Minibinder design against a bacterial RidA family protein

The target is a bacterial RidA family protein with this sequence: MRELIQTENAPNAVGTYSQAVSAGGFLYTSGQVGINPATGKMVSNDVKPQCLQVLKNILAILEAKNLSLVNIVKLNVYLKDLNDFSILNETFIEFFGKTNFPARSTVEVAGLPLGARVEIDCIAIES

The starting design is an 80-residue minibinder: DEEGGGEEPESLAELREALKRAKAIEDMDEFVRAMRRVLRRAIASGVSESLVQSLRNVRDLREAPEALRFSVDLLIKKMR

Here is the predicted structure of the unmutated complex.
Amino acid sequence: MRELIQTENAPNAVGTYSQAVSAGGFLYTSGQVGINPATGKMVSNDVKPQCLQVLKNILAILEAKNLSLVNIVKLNVYLKDLNDFSILNETFIEFFGKTNFPARSTVEVAGLPLGARVEIDCIAIES
Amino acid sequence: DEEGGGEEPESLAELREALKRAKAIEDMDEFVRAMRRVLRRAIASGVSESLVQSLRNVRDLREAPEALRFSVDLLIKKMR
């Protein structure tokens, strides 16, 4: 049986999705964009503040199940502009530290919700 | 002179205040040591397993500075 996950410390799910779903020993987040859950607004037009907020939103969702960064197995990163790849890596180093990065895919997309410059979804293991 | 034993269980409010003081520490090594002390106090106080796990998660983030600072903020909110 699957469990729907919800926390006020990440942006509310305001559409046809859940913040995350837990099933089979794994947690799967919806794609997160750089919205501050306290304001409901995109934190910046710039990709780096957006990416940092995305990672905070993911961590907040994981924390609702008492999970953390070490539980992340895979991140899927969607960039509006692949030229932001180096900024993505800088932000990941700031957030995750310099080692123990999860698996990651990064692609450029034609568009993202709300004019976002970055979106990330996460798969984590509950062990 | 002082009432009460030195081994009385620590309240959730006292643990929360200790976290807020630790949050103010700018030196990462000092911050990590402070967080380890809070974890030991929490375990000795018999707080919920969920809270103990949250404290362990924060301790384990010592090499992830932005995540660490953010996780402490989340933990303080959780303990309200």

Every structure and every effect on binding described here is a computer prediction, not a measurement.

1. The first mutant makes N57S/E63G in the starting design, our initial incumbent. Binder Asn57, in helix 3, hydrogen-bonds to the backbone of target Asn66 and rests against target Ser68. Binder Glu63, in a loop, only grazes target Phe96, Gly97 and Lys98. Computed binding goes down sharply, and the mutant is dropped. The model finds no reliable bound arrangement. Serine may be too short to reach the target backbone, and glycine may loosen the loop, but the two effects cannot be separated.

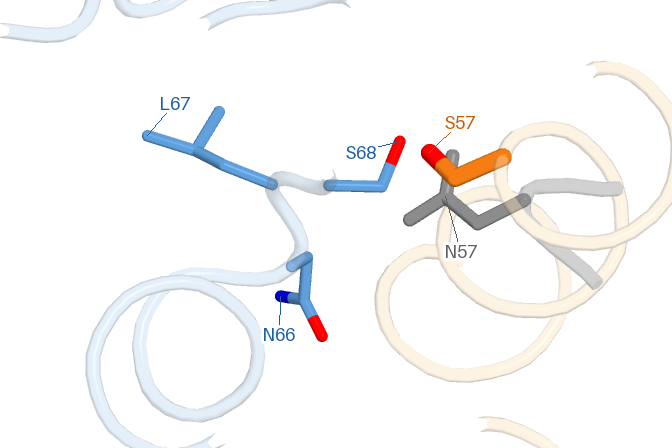
Binder substitution N57S is shown beside target Asn66, Leu67 and Ser68, with the old side chain gray, the new one orange and target residues blue. In every panel, a dashed line is a polar contact in that particular model; the text counts only contacts that most of the models share.

2. A67W changes a binder alanine in helix 4 that nestles against target Leu69 and Phe95. By the model, this mutant is far less likely to bind, so Ala67 stays. No dependable complex emerges. The likely reason is crowding: where a methyl group already touches the target, an indole ring could force the surfaces apart.

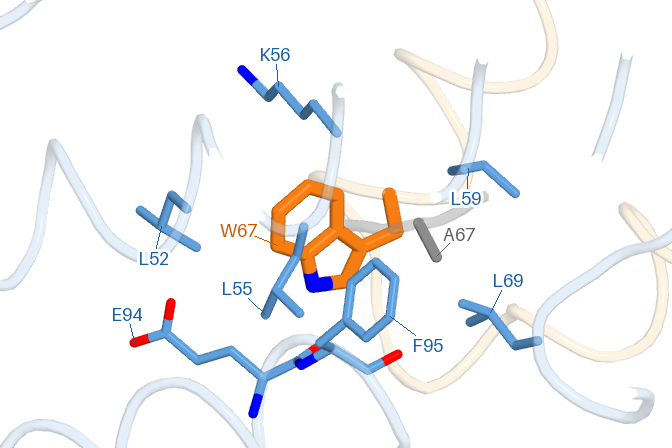
Binder substitution A67W is shown among target residues including Leu59, Leu69 and Phe95.

3. E66I replaces binder Glu66, in helix 4, which lies against target Glu94 and Phe95 with its negative charge close to that of Glu94. The modelled interaction gets stronger, and the mutant becomes the incumbent. Ile66 touches the same two residues. It probably helps by removing the charge repulsion while offering a nonpolar surface to the phenyl ring and to the carbon stem of the target's glutamate.

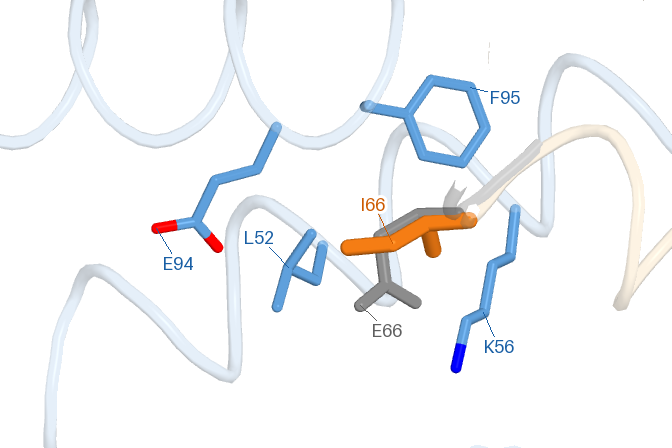
Binder substitution E66I is shown with target Leu52, Lys56, Glu94 and Phe95.

4. E10W alters a loop near the binder's N-terminus, where Glu10 makes no lasting contact with the target. The substitution is predicted to be harmless but brings no real gain, and it is not kept. Trp10 also stays off the interface, so its large ring presumably has nothing on the target to bury itself against.

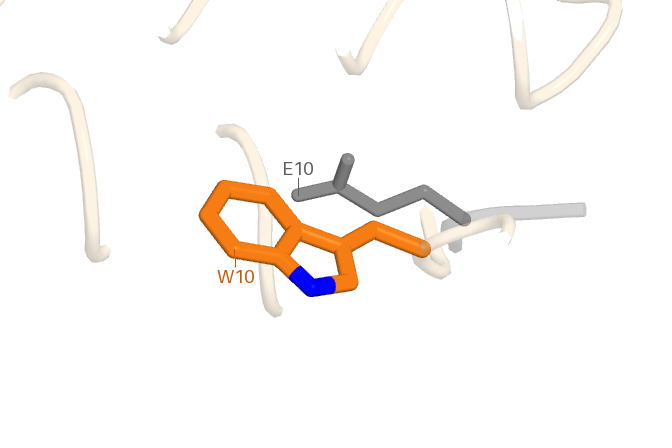
Binder substitution E10W is shown, with no target residue near enough to draw.

5. M28A/L55I changes binder Met28 in helix 2 and Leu55 in helix 3, neither of which engages the target. Computed binding goes up, and both substitutions join E66I in the incumbent. The new residues do not engage it either, but binder Ile66 now also reaches target Leu52. A shift in the binder's own packing may be responsible, though neither substitution can be credited alone.

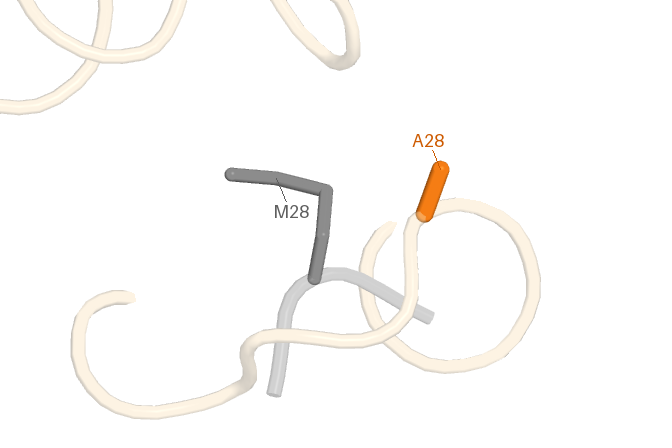
Binder substitution M28A is shown, with no target residue in range.

6. G4E/L74A alters binder Gly4, a loop residue away from the interface, and Leu74, which leans from helix 4 onto target Asn9 and Ala60. The modelled interaction gets weaker, and the incumbent stands. Glu4 finds no steady partner, and Ala74 merely brushes target Glu63. Binder Ala67 picks up contact with target Leu69, but binder Lys77 loses the hydrogen bond it makes to target Asn9 in the incumbent. Loss of the leucine's nonpolar bulk is the more plausible cause, although it is not isolated.

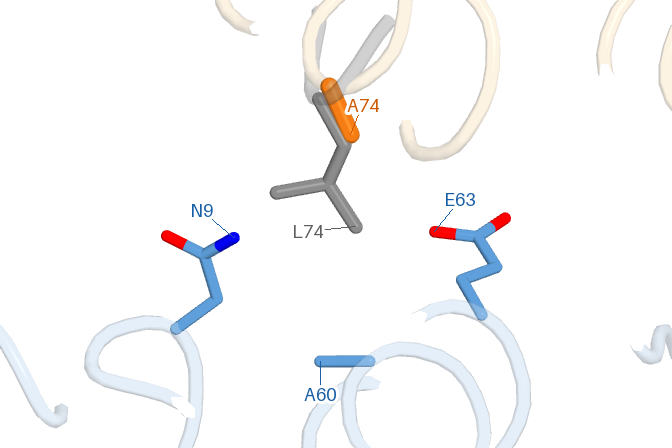
Binder substitution L74A is shown with target Asn9, Ala60 and Glu63.

7. E63D/F70Y shortens binder Glu63, which skims target Phe96 and Gly97, and adds a hydroxyl to binder Phe70, whose ring extends from helix 4 across target Lys56, Leu59 and Ala60. Computed binding is about level, so neither substitution is carried forward. Asp63 skims the same residues, while Tyr70 keeps only Lys56. Target Glu63 gains contact with binder Leu74 but loses its hydrogen bond to binder Ser71. Keeping an aromatic ring may be what makes this rearrangement tolerable.

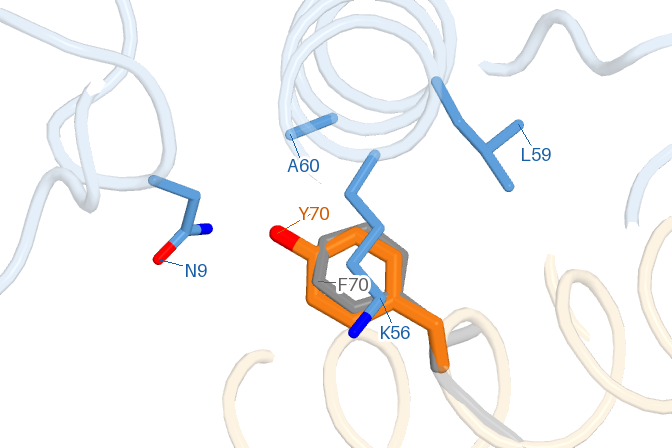
Binder substitution F70Y is shown with target Asn9, Lys56, Leu59 and Ala60.

8. S71R replaces the binder serine in helix 4 that hydrogen-bonds to target Glu63. The substitution is predicted to be very harmful and is discarded. The model can no longer place the binder with confidence. Arginine could in principle form a salt bridge with glutamate, but a gap that serine already spans probably leaves too little room for so long a side chain.

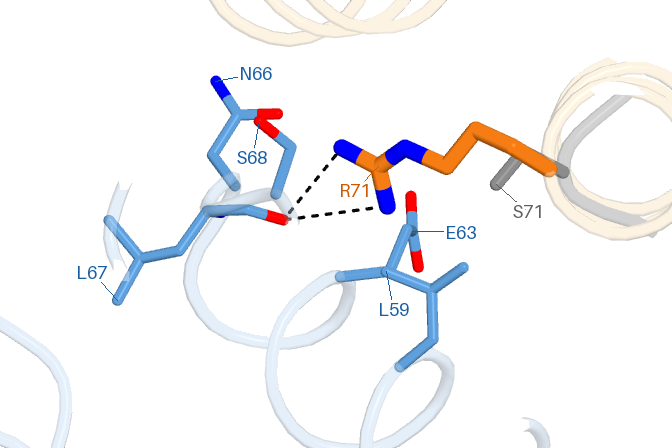
Binder substitution S71R is shown with target Leu59, Glu63, Asn66, Leu67 and Ser68.

9. Q53K/E63L/L74Q changes three binder residues: Gln53 in helix 3, resting on target Asn66; Glu63, lightly touching target Phe96 and Gly97; and Leu74, set against target Asn9 and Ala60. The modelled interaction gets much weaker, and the mutant is set aside. Lys53 still meets Asn66, Leu63 grazes Gly97, and Gln74 keeps Asn9 but not Ala60. Hydrogen bonds from binder Ser50 to target Asn66 and from binder Lys77 to target Asn9 disappear. A polar amide may suit the methyl group of target Ala60 poorly, but any of the three substitutions could contribute.

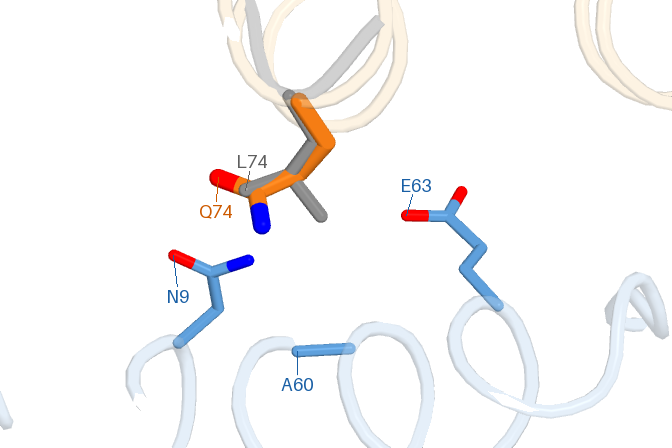
Binder substitution L74Q is shown with target Asn9, Ala60 and Glu63.

10. S50V/F70S acts on binder Ser50, which hydrogen-bonds from helix 3 to target Asn66, and Phe70, which covers target Lys56, Leu59 and Ala60. Computed binding drops steeply, leaving the incumbent in place. Val50 has no stable contact, Ser70 scarcely reaches Lys56 and Leu59, and binder Ile66 parts from target Leu52. The mutant probably pays in two places, since valine has no hydroxyl and serine cannot cover the area of a ring.

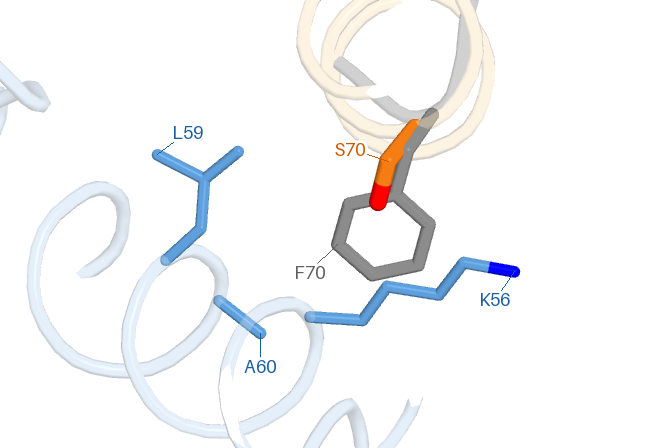
Binder substitution F70S is shown with target Lys56, Leu59 and Ala60.

11. L61W/S71K/L74Q replaces binder Leu61 in helix 3, which touches target Leu69; Ser71, hydrogen-bonded to target Glu63; and Leu74, which meets target Asn9 and Ala60. The mutant is much less likely to bind, by the model, and is not retained. Without a trustworthy complex, its contacts cannot be read. Lysine may crowd position 71, as suspected for arginine, although the bulky tryptophan and polar glutamine are also candidates.

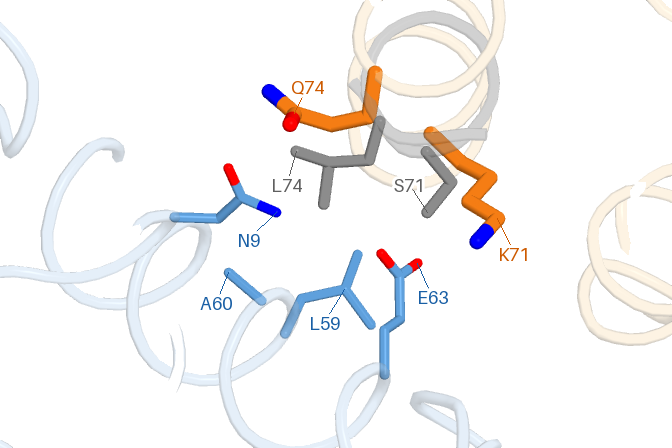
Binder substitutions S71K/L74Q are shown with target Asn9, Leu59, Ala60 and Glu63.

12. E14Q/A24E/L68A changes binder Glu14 and Ala24 in helix 1 and Leu68 in helix 4, none in steady contact with the target. The combination is predicted to be helpful, and all three substitutions enter the incumbent. The new residues also lie off the interface, and binder Ile66 loses touch with target Leu52, so the contacts do not explain the gain. An indirect effect on helix packing or charge distribution is possible.

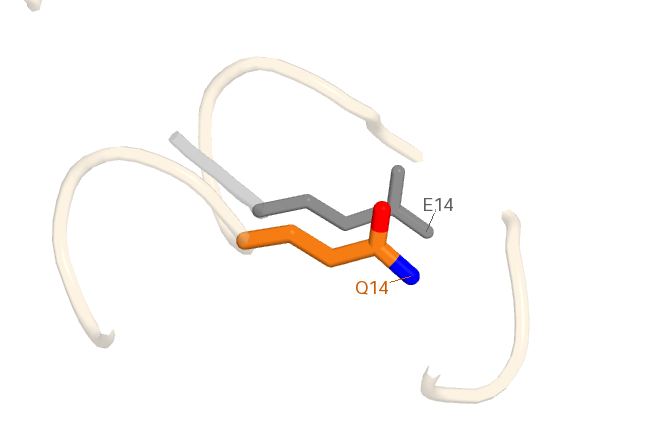
Binder substitution E14Q is shown, with no target residue close enough to appear.

13. S50T/A64R modifies binder Ser50, hydrogen-bonded to target Asn66, and Ala64, a loop residue lying against target Phe96. Computed binding goes far down, and the pair is rejected. Thr50 bonds to Asn66 through its own backbone, while Arg64 touches Phe96 and hydrogen-bonds to that residue's backbone. Binder Leu74 also gains target Glu63. These contacts do not account for the loss. Confining a long, charged arginine and stripping its water may cost more than a hydrogen bond repays, but the threonine could matter too.

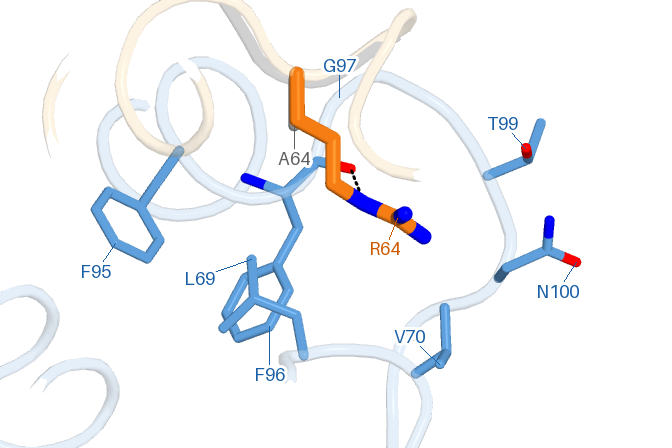
Binder substitution A64R is shown among target residues including Leu69, Phe95, Phe96 and Gly97.

14. Q53I/I66L/F70L exchanges binder Gln53, on target Asn66; Ile66, on target Glu94 and Phe95; and Phe70, on target Lys56, Leu59 and Ala60. The modelled interaction becomes far weaker, so the incumbent holds. Ile53 and Leu66 keep the same partners, but Leu70 now meets target Lys56 and Phe95. Binder Leu74 gains target Leu59 and Glu63, while binder Ser71 and Lys77 lose their hydrogen bonds to the target. Helix 4 may sit differently without the aromatic ring, a reading consistent with the tyrosine and serine mutants, though other substitutions accompany each.

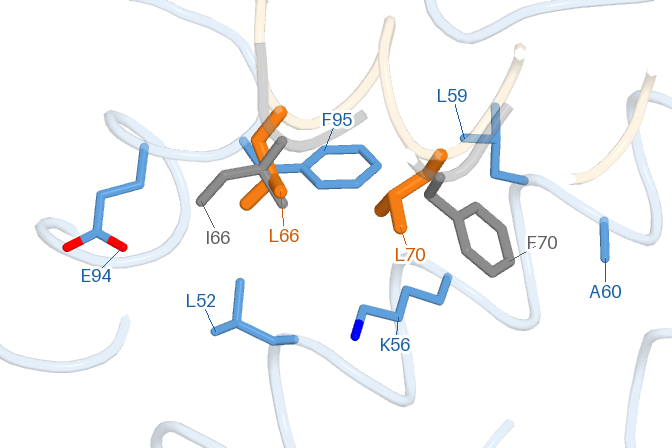
Binder substitutions I66L/F70L are shown with target Leu52, Lys56, Leu59, Ala60, Glu94 and Phe95.

15. N57M changes only binder Asn57, which hydrogen-bonds to the backbone of target Asn66 and lies against target Ser68. This substitution is predicted to be severely harmful, and asparagine stays. Met57 spreads over target Asn66, Leu67 and Ser68, but the backbone hydrogen bond is gone, as is the bond from binder Ser50 to target Asn66. This target loop appears to need a well-placed polar partner more than broader contact, which also fits the earlier mutant with the shorter serine.

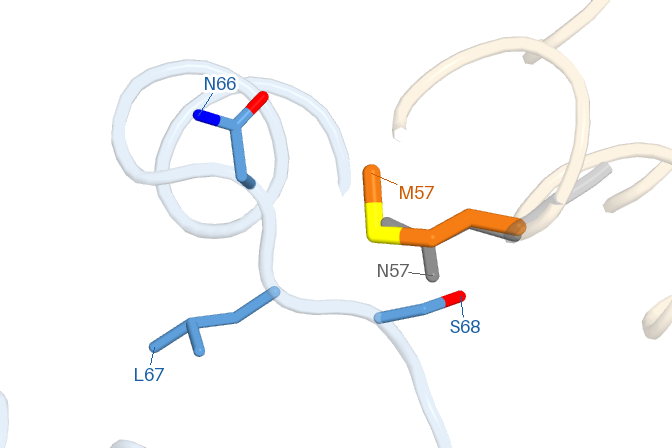
Binder substitution N57M is shown with target Asn66, Leu67 and Ser68.

16. F70N/L74M replaces binder residues one turn apart in helix 4: Phe70, against target Lys56, Leu59 and Ala60, and Leu74, against target Asn9 and Ala60. By the model, binding becomes far less likely, and the mutant is dropped. No convincing bound structure is found. A small polar amide is probably a poor replacement for the ring on this largely nonpolar patch, though methionine's share is unknown.

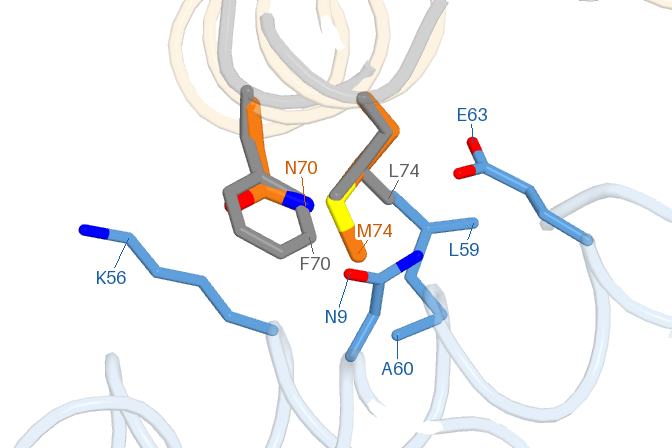
Binder substitutions F70N/L74M are shown with target Asn9, Lys56, Leu59, Ala60 and Glu63.

The best design overall is mutant 12, which carries E14Q/A24E/M28A/L55I/E66I/L68A. Its interface is modelled with confidence, and its computed binding is far above that of the starting design. Its sequence is: DEEGGGEEPESLAQLREALKRAKEIEDADEFVRAMRRVLRRAIASGVSESLVQSIRNVRDLREAPIAARFSVDLLIKKMR

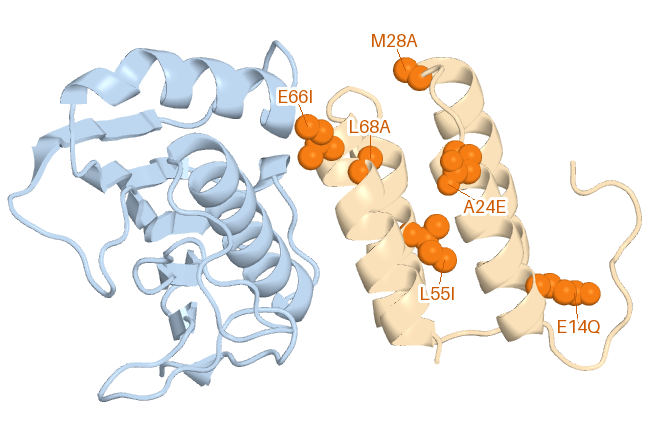
The whole final complex is shown with the target pale blue, the binder pale orange and side chains that differ from the start as orange spheres.

Against this target, the predictions favor a nonpolar binder face bordered by hydrogen bonds. On helix 4, they favor an aromatic ring at position 70, over target Lys56, Leu59 and Ala60, and leucine at 74, against target Asn9 and Ala60, although both preferences rest on combined substitutions. Position 66 does better with uncharged, nonpolar isoleucine beside target Glu94 and Phe95. Small side chains suit the close approaches, with binder Ala67 on target Phe95 and binder Ser71 bonded to target Glu63. Binder Leu61 and Ala64 extend the face to target Leu69 and Phe96.

At the edges, the favored design holds target Asn66 through hydrogen bonds from binder Ser50, Ser54 and Asn57, with Gln53 alongside, and holds target Asn9 through binder Lys77. Substitutions away from the interface can also raise computed binding. The predictions argue against a negative charge next to target Glu94, bulky side chains at binder positions 67 and 71, small or polar nonaromatic ones at 70 and 74, and trading the hydrogen bond of binder Asn57 for extra nonpolar contact.